The target is a response regulator receiver domain protein from Cyanophyceae.

Target sequence: MEIPNRIMSILLVEDDEVDIMNVQRAFKKGNILNPLYIAANGLEALAMLRGTADQPPEVPNERRLILLDLNMPKMGGIEFLQKLRSDEKLRHIPVVILTTSNQDRDLVEAYNLNVAGYLLKPVDFVRFVELMATLNKYWSLSEMPR

Starting binder sequence: MSLAEEMKAVARELEEIARRAEEEGGPSPEDFRRVRELAREASRIARRMYRELDEGSPEFEAVMQAFAVSIFLVVELLAYEDQ

All structures and binding effects here are computed rather than measured, so however plausible, they remain predictions.

## Trial 1

With R19K, A39Y and I71F in the binder, predicted binding is sharply reduced, and the starting design remains the incumbent. No reliable pose emerges. A39 originally rests on target A116, and I71 among target L65, V96, A116 and F128, so two added rings may overcrowd this patch.

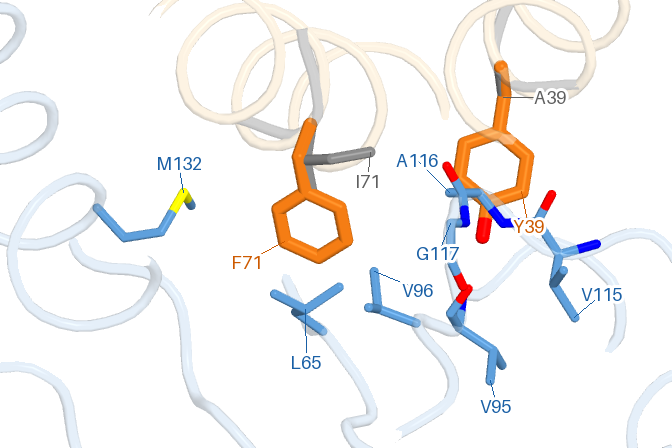
I71F and A39Y overlaid on the earlier pose near target L65, V96 and A116, with old side chains gray, new ones orange and target residues blue. Only one of the repeated predictions is pictured each time, with dashes for its possible hydrogen bonds; the description keeps to bonds found in a majority of the models.

## Trial 2

M64A, F67N and A68E improve the modelled interface and are carried forward. The binder shifts, and helix 3 trades hydrophobic packing around target F128 for polar contacts: N67 hydrogen-bonds to the target's Y118 backbone, and E68 forms a salt bridge with target R127. These plausibly outweigh the loss of steady contact at position 64.

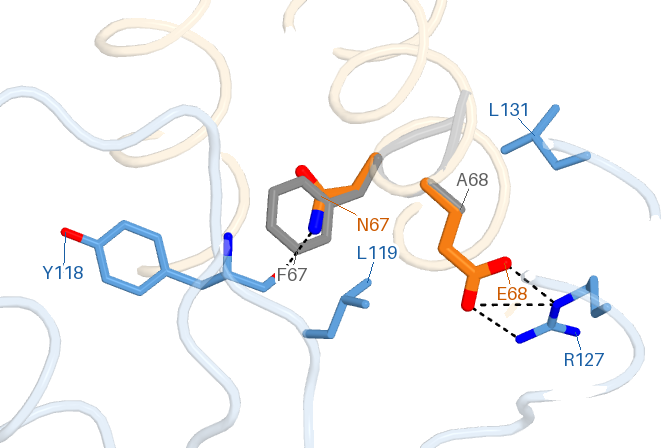
A68E and F67N near target Y118 and R127, with the old binder overlaid on the new pose.

## Trial 3

R47S, R51H and Q65D leave predicted binding essentially unchanged, and the incumbent stays. S47 gives up salt bridges to target D106 and E109, while D65 gains one to target R127, perhaps compensating. Position 51 only grazes target N102 either way.

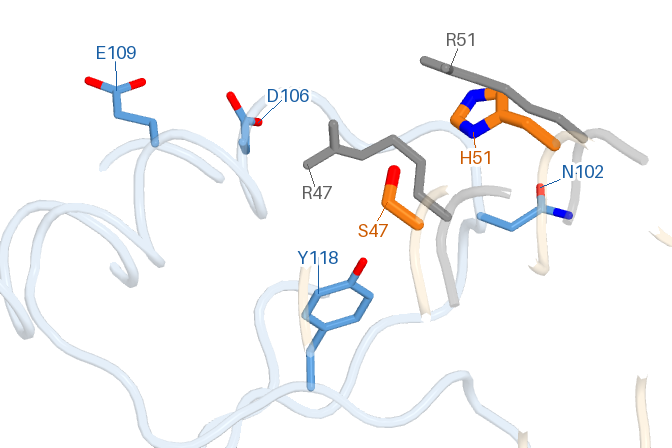
R47S and R51H beside target N102, D106 and E109.

## Trial 4

The predicted effect of E68R, E76D and A79E is negative. Reversing the charge at position 68 removes its bridge to target R127, and in a different pose R68 pairs with the target's E79. The shorter D76 loses the bridge to target R63.

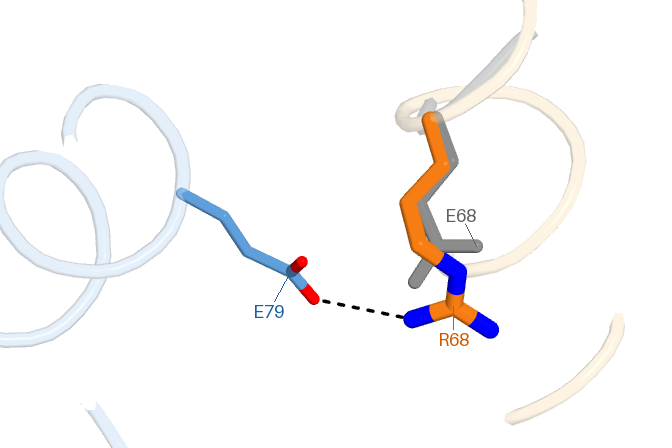
E68R near target E79, with the old binder overlaid on the new pose.

## Trial 5

N67Y, E68L and D82N give a better predicted binder, which becomes the incumbent. Y67 keeps the hydrogen bond to the target's Y118 backbone, and L68 lies against target R127 and F128, a likely fit for a nonpolar side chain. Binder E61 now bridges to R127, and binder Y50 hydrogen-bonds to target D124. The gain comes although N82, now against target H92, loses the aspartate's bonds to target R63 and R64.

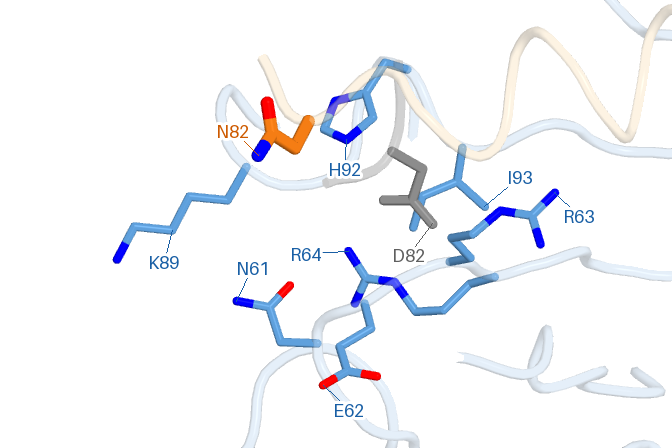
D82N near target R63, R64 and H92.

## Trial 6

With S43R, Q65W and L78Y, the modelled interface deteriorates. Each adds contacts: R43 with target E109 and V115, W65 with target L131, and Y78 with target N114. However, binder R47 loses its bridge to E109 and binder R40 its hydrogen bond to N114, suggesting that the newcomers displace existing partners.

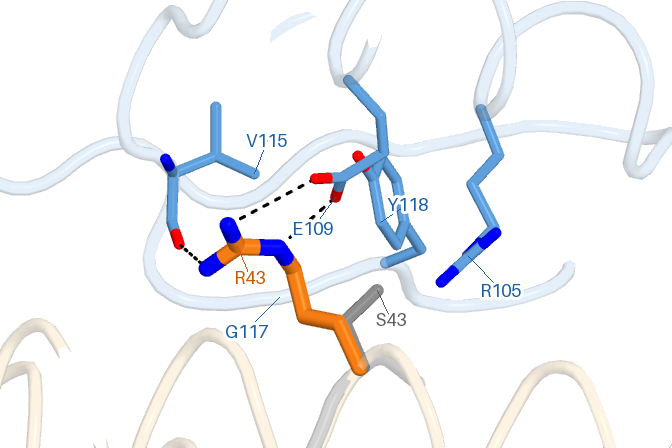
S43R among target R105, E109, V115 and Y118.

## Trial 7

The variant carrying L68I, E76K and Q83M is inferior by the score. The pose shifts, I68 moves from target F128 to L131, and M83 reaches target R63. K76 abandons R63 for target Y138, plausibly because the two positive charges repel.

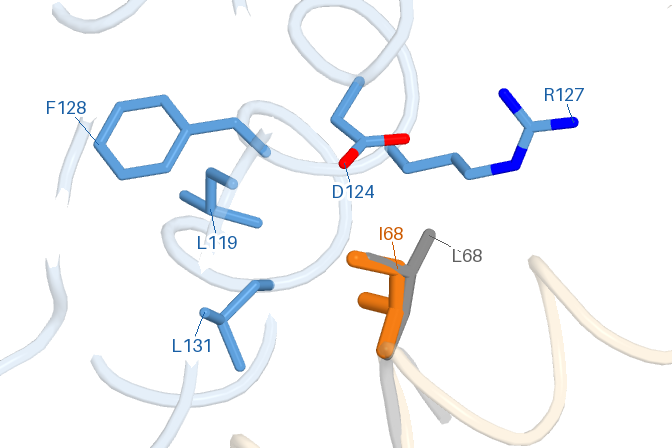
L68I near target R127, F128 and L131.

## Trial 8

A18V, E24W and L78I have a strongly negative predicted effect. Positions 18 and 24 hold no steady contact before or after, and I78 still meets target P94. Elsewhere, binder R47 loses target E109 and binder F72 loses target M132, but the mutated residues' own contacts do not explain the drop.

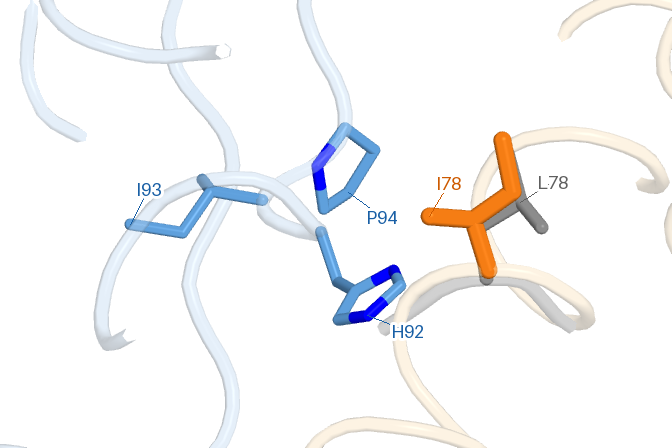
L78I beside target H92, I93 and P94.

## Trial 9

Y67F, L68E and V74I make a much poorer predicted binder, with no dependable pose. F67 lacks the hydroxyl that can bond to the target's Y118 backbone, and E68 replaces the leucine that covered target F128. Glutamate was accepted in trial 2, so its effect probably depends on its neighbours.

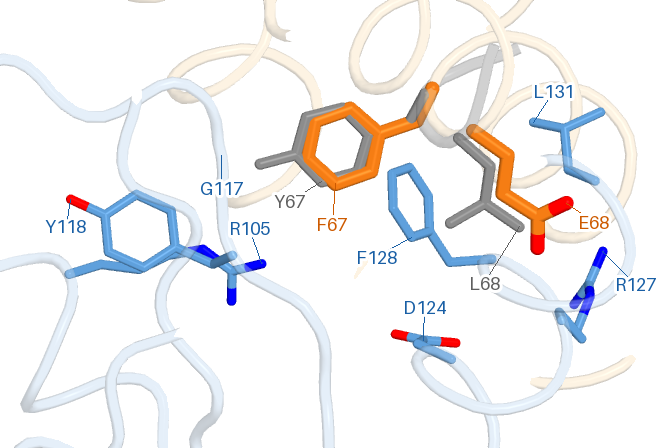
L68E and Y67F overlaid on the earlier pose near target Y118, R127 and F128.

## Trial 10

Predicted binding is reduced by A21L, E76D and A79N. D76 keeps the salt bridge to target R63 but loses its backbone hydrogen bond to that residue, and binder E81 leaves target H92. A new bond from N79 to the target's R64 backbone apparently does not compensate. L21 stays off the interface.

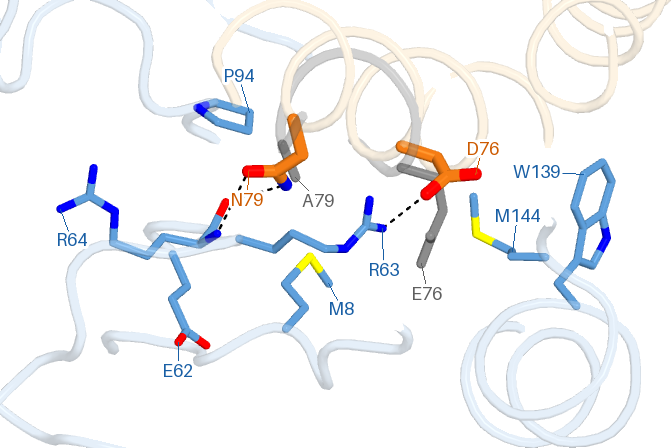
A79N and E76D near target R63, R64 and P94.

## Trial 11

The modelled interface deteriorates badly with V69A, L73A and V74F. The alanines all but withdraw from target L131 and W139, and binder L68 loses target F128. F74 still touches target A116, where its ring may be too bulky.

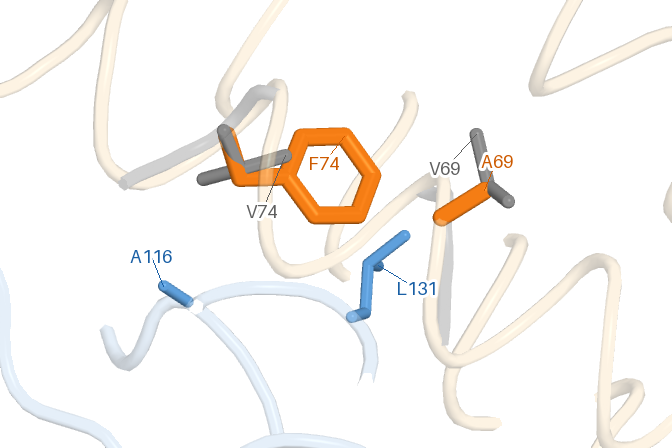
V74F and V69A beside target A116 and L131.

## Trial 12

Y50W, V75F and E81Q yield a design far inferior by the score. In a different pose, W50 leaves target L120 and D124 for V126 and E130, and Q81 loses target H92. F75 trades target L65 for the surface around M132 and W139, perhaps because a ring cannot fit the valine's site.

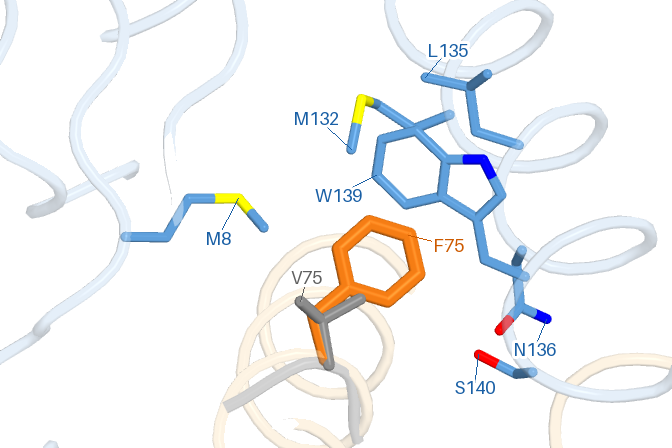
V75F near target M8, M132, L135 and W139, with the old binder overlaid on the new pose.

## Trial 13

For E23W, Y67I and A79W, the predicted effect is strongly negative. The side chain of I67 cannot hydrogen-bond to the target's Y118 backbone and finds no other steady contact, a likely cost. W79 touches target R63 just as alanine did, and W23 has no lasting partner.

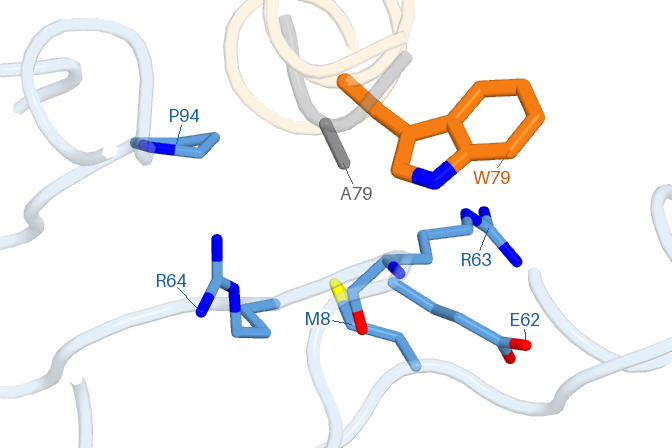
A79W near target M8, R63 and P94.

## Trial 14

A21Y, A46M and F72K greatly reduce predicted binding. None of the new residues holds a steady contact, the pose shifts, and binder E76 loses target R63. F72 had covered target M132, L135 and W139, a hydrophobic surface that a charged lysine probably cannot use.

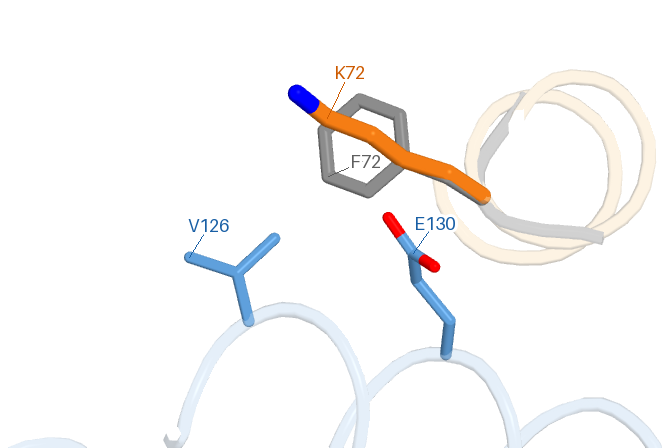
F72K near target V126 and E130, with the old binder overlaid on the new pose.

## Trial 15

G25F, L68R and I71L produce a poorer predicted binder. R68 bridges to target D124 but sits close to the positive target R127, which may cancel the benefit. L71 keeps target L119 and F128 while exchanging G117 for V96 and A116. F25 stays away from the target.

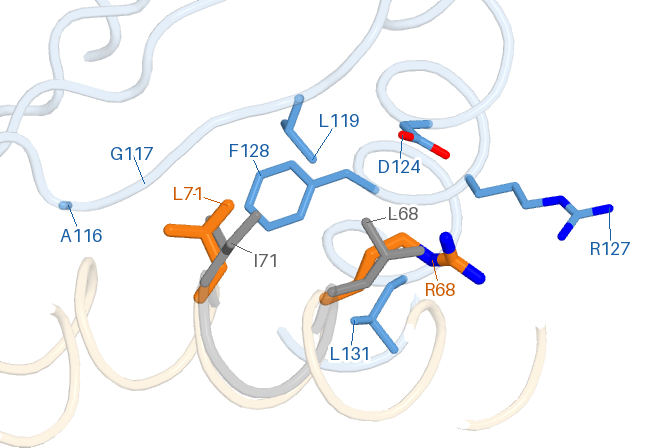
I71L and L68R near target A116, L119, D124, R127 and F128.

## Trial 16

With A18Y, E22Y and L68W, predicted binding is about the same, and the incumbent stays. W68 retains target R127 and F128 and adds D124, so this site seems to have room for a large ring. Y22 reaches target E143 and M144 without a net gain, and Y18 has no steady partner.

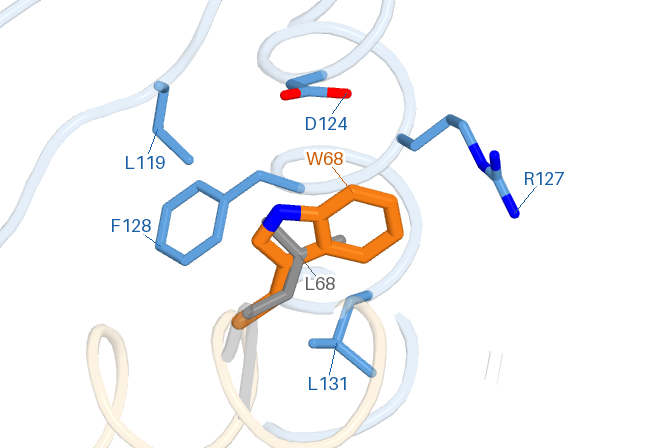
L68W near target D124, R127 and F128.

## Trial 17

F72L, L77W and N82H have a large negative predicted effect. L72 keeps target M132 and L135 and adds F128 and L131, but loses W139, suggesting that the aromatic ring matters. H82 also loses target H92, and W77 makes no steady contact.

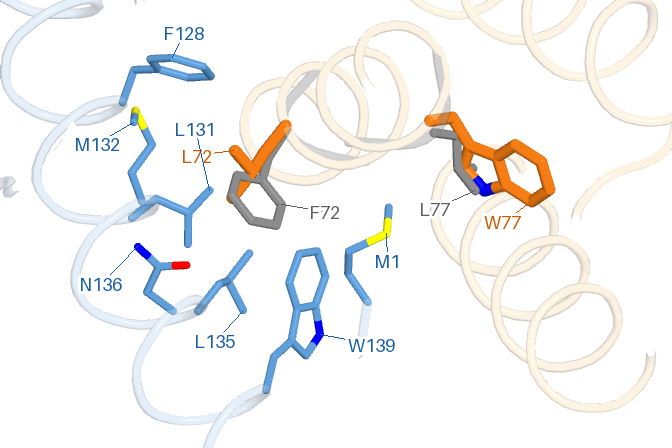
F72L and L77W shown with target F128, M132, L135 and W139.

## Trial 18

A64L, V74I and Y80E improve predicted binding and are kept. L64 reaches target D124 and R127, where alanine only brushed R127, and I74 stays on target A116. E80 turns a glancing contact with target R63 into a salt bridge, a second acid for that arginine, while binder N82 gains a hydrogen bond to target H92. The mutations' separate contributions are unresolved.

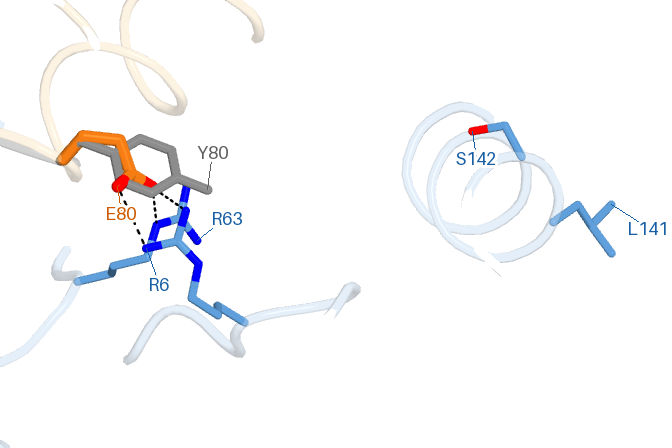
Y80E near target R6 and R63.

## The final design

The trial 18 design is the best overall, far superior to the start by the score, with a confidently modelled interface. Its net mutations are M64L, F67Y, A68L, V74I, Y80E and D82N.

Final binder sequence: MSLAEEMKAVARELEEIARRAEEEGGPSPEDFRRVRELAREASRIARRMYRELDEGSPEFEAVLQAYLVSIFLIVELLAEENQ

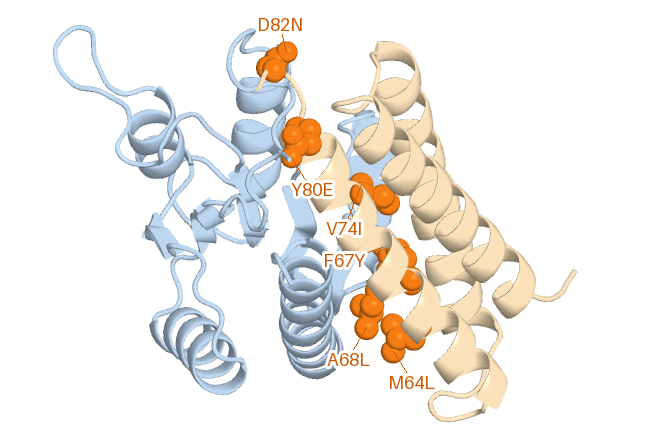
The final complex, with the target pale blue, the binder pale orange and side chains that differ from the start as orange spheres.

## What this target wants

Because mutations came in groups, preferences at single positions are inferences. The predictions favor a hydrophobic face on binder helix 3: leucine at 64 and 68 along target R127, isoleucine at 71 on target L119 and F128, and phenylalanine at 72 across target M132, L135 and W139. Compact aliphatic side chains suit binder positions 69, 74 and 75.

Around that face, they favor matched polar groups. Binder position 67 wants a hydrogen-bonding side chain, tyrosine or asparagine, for the target's Y118 backbone. Binder E76 and E80 pair with target R63, and binder E61 with target R127, while binder Y50 bonds to target D124 and binder N82 to target H92.

The predictions disfavor rings at binder positions 39, 71, 74 and 75, positive charge at 68, 72 and 76, and shortening E76. Extra contacts offer no assured gain when they displace existing ones or move the pose.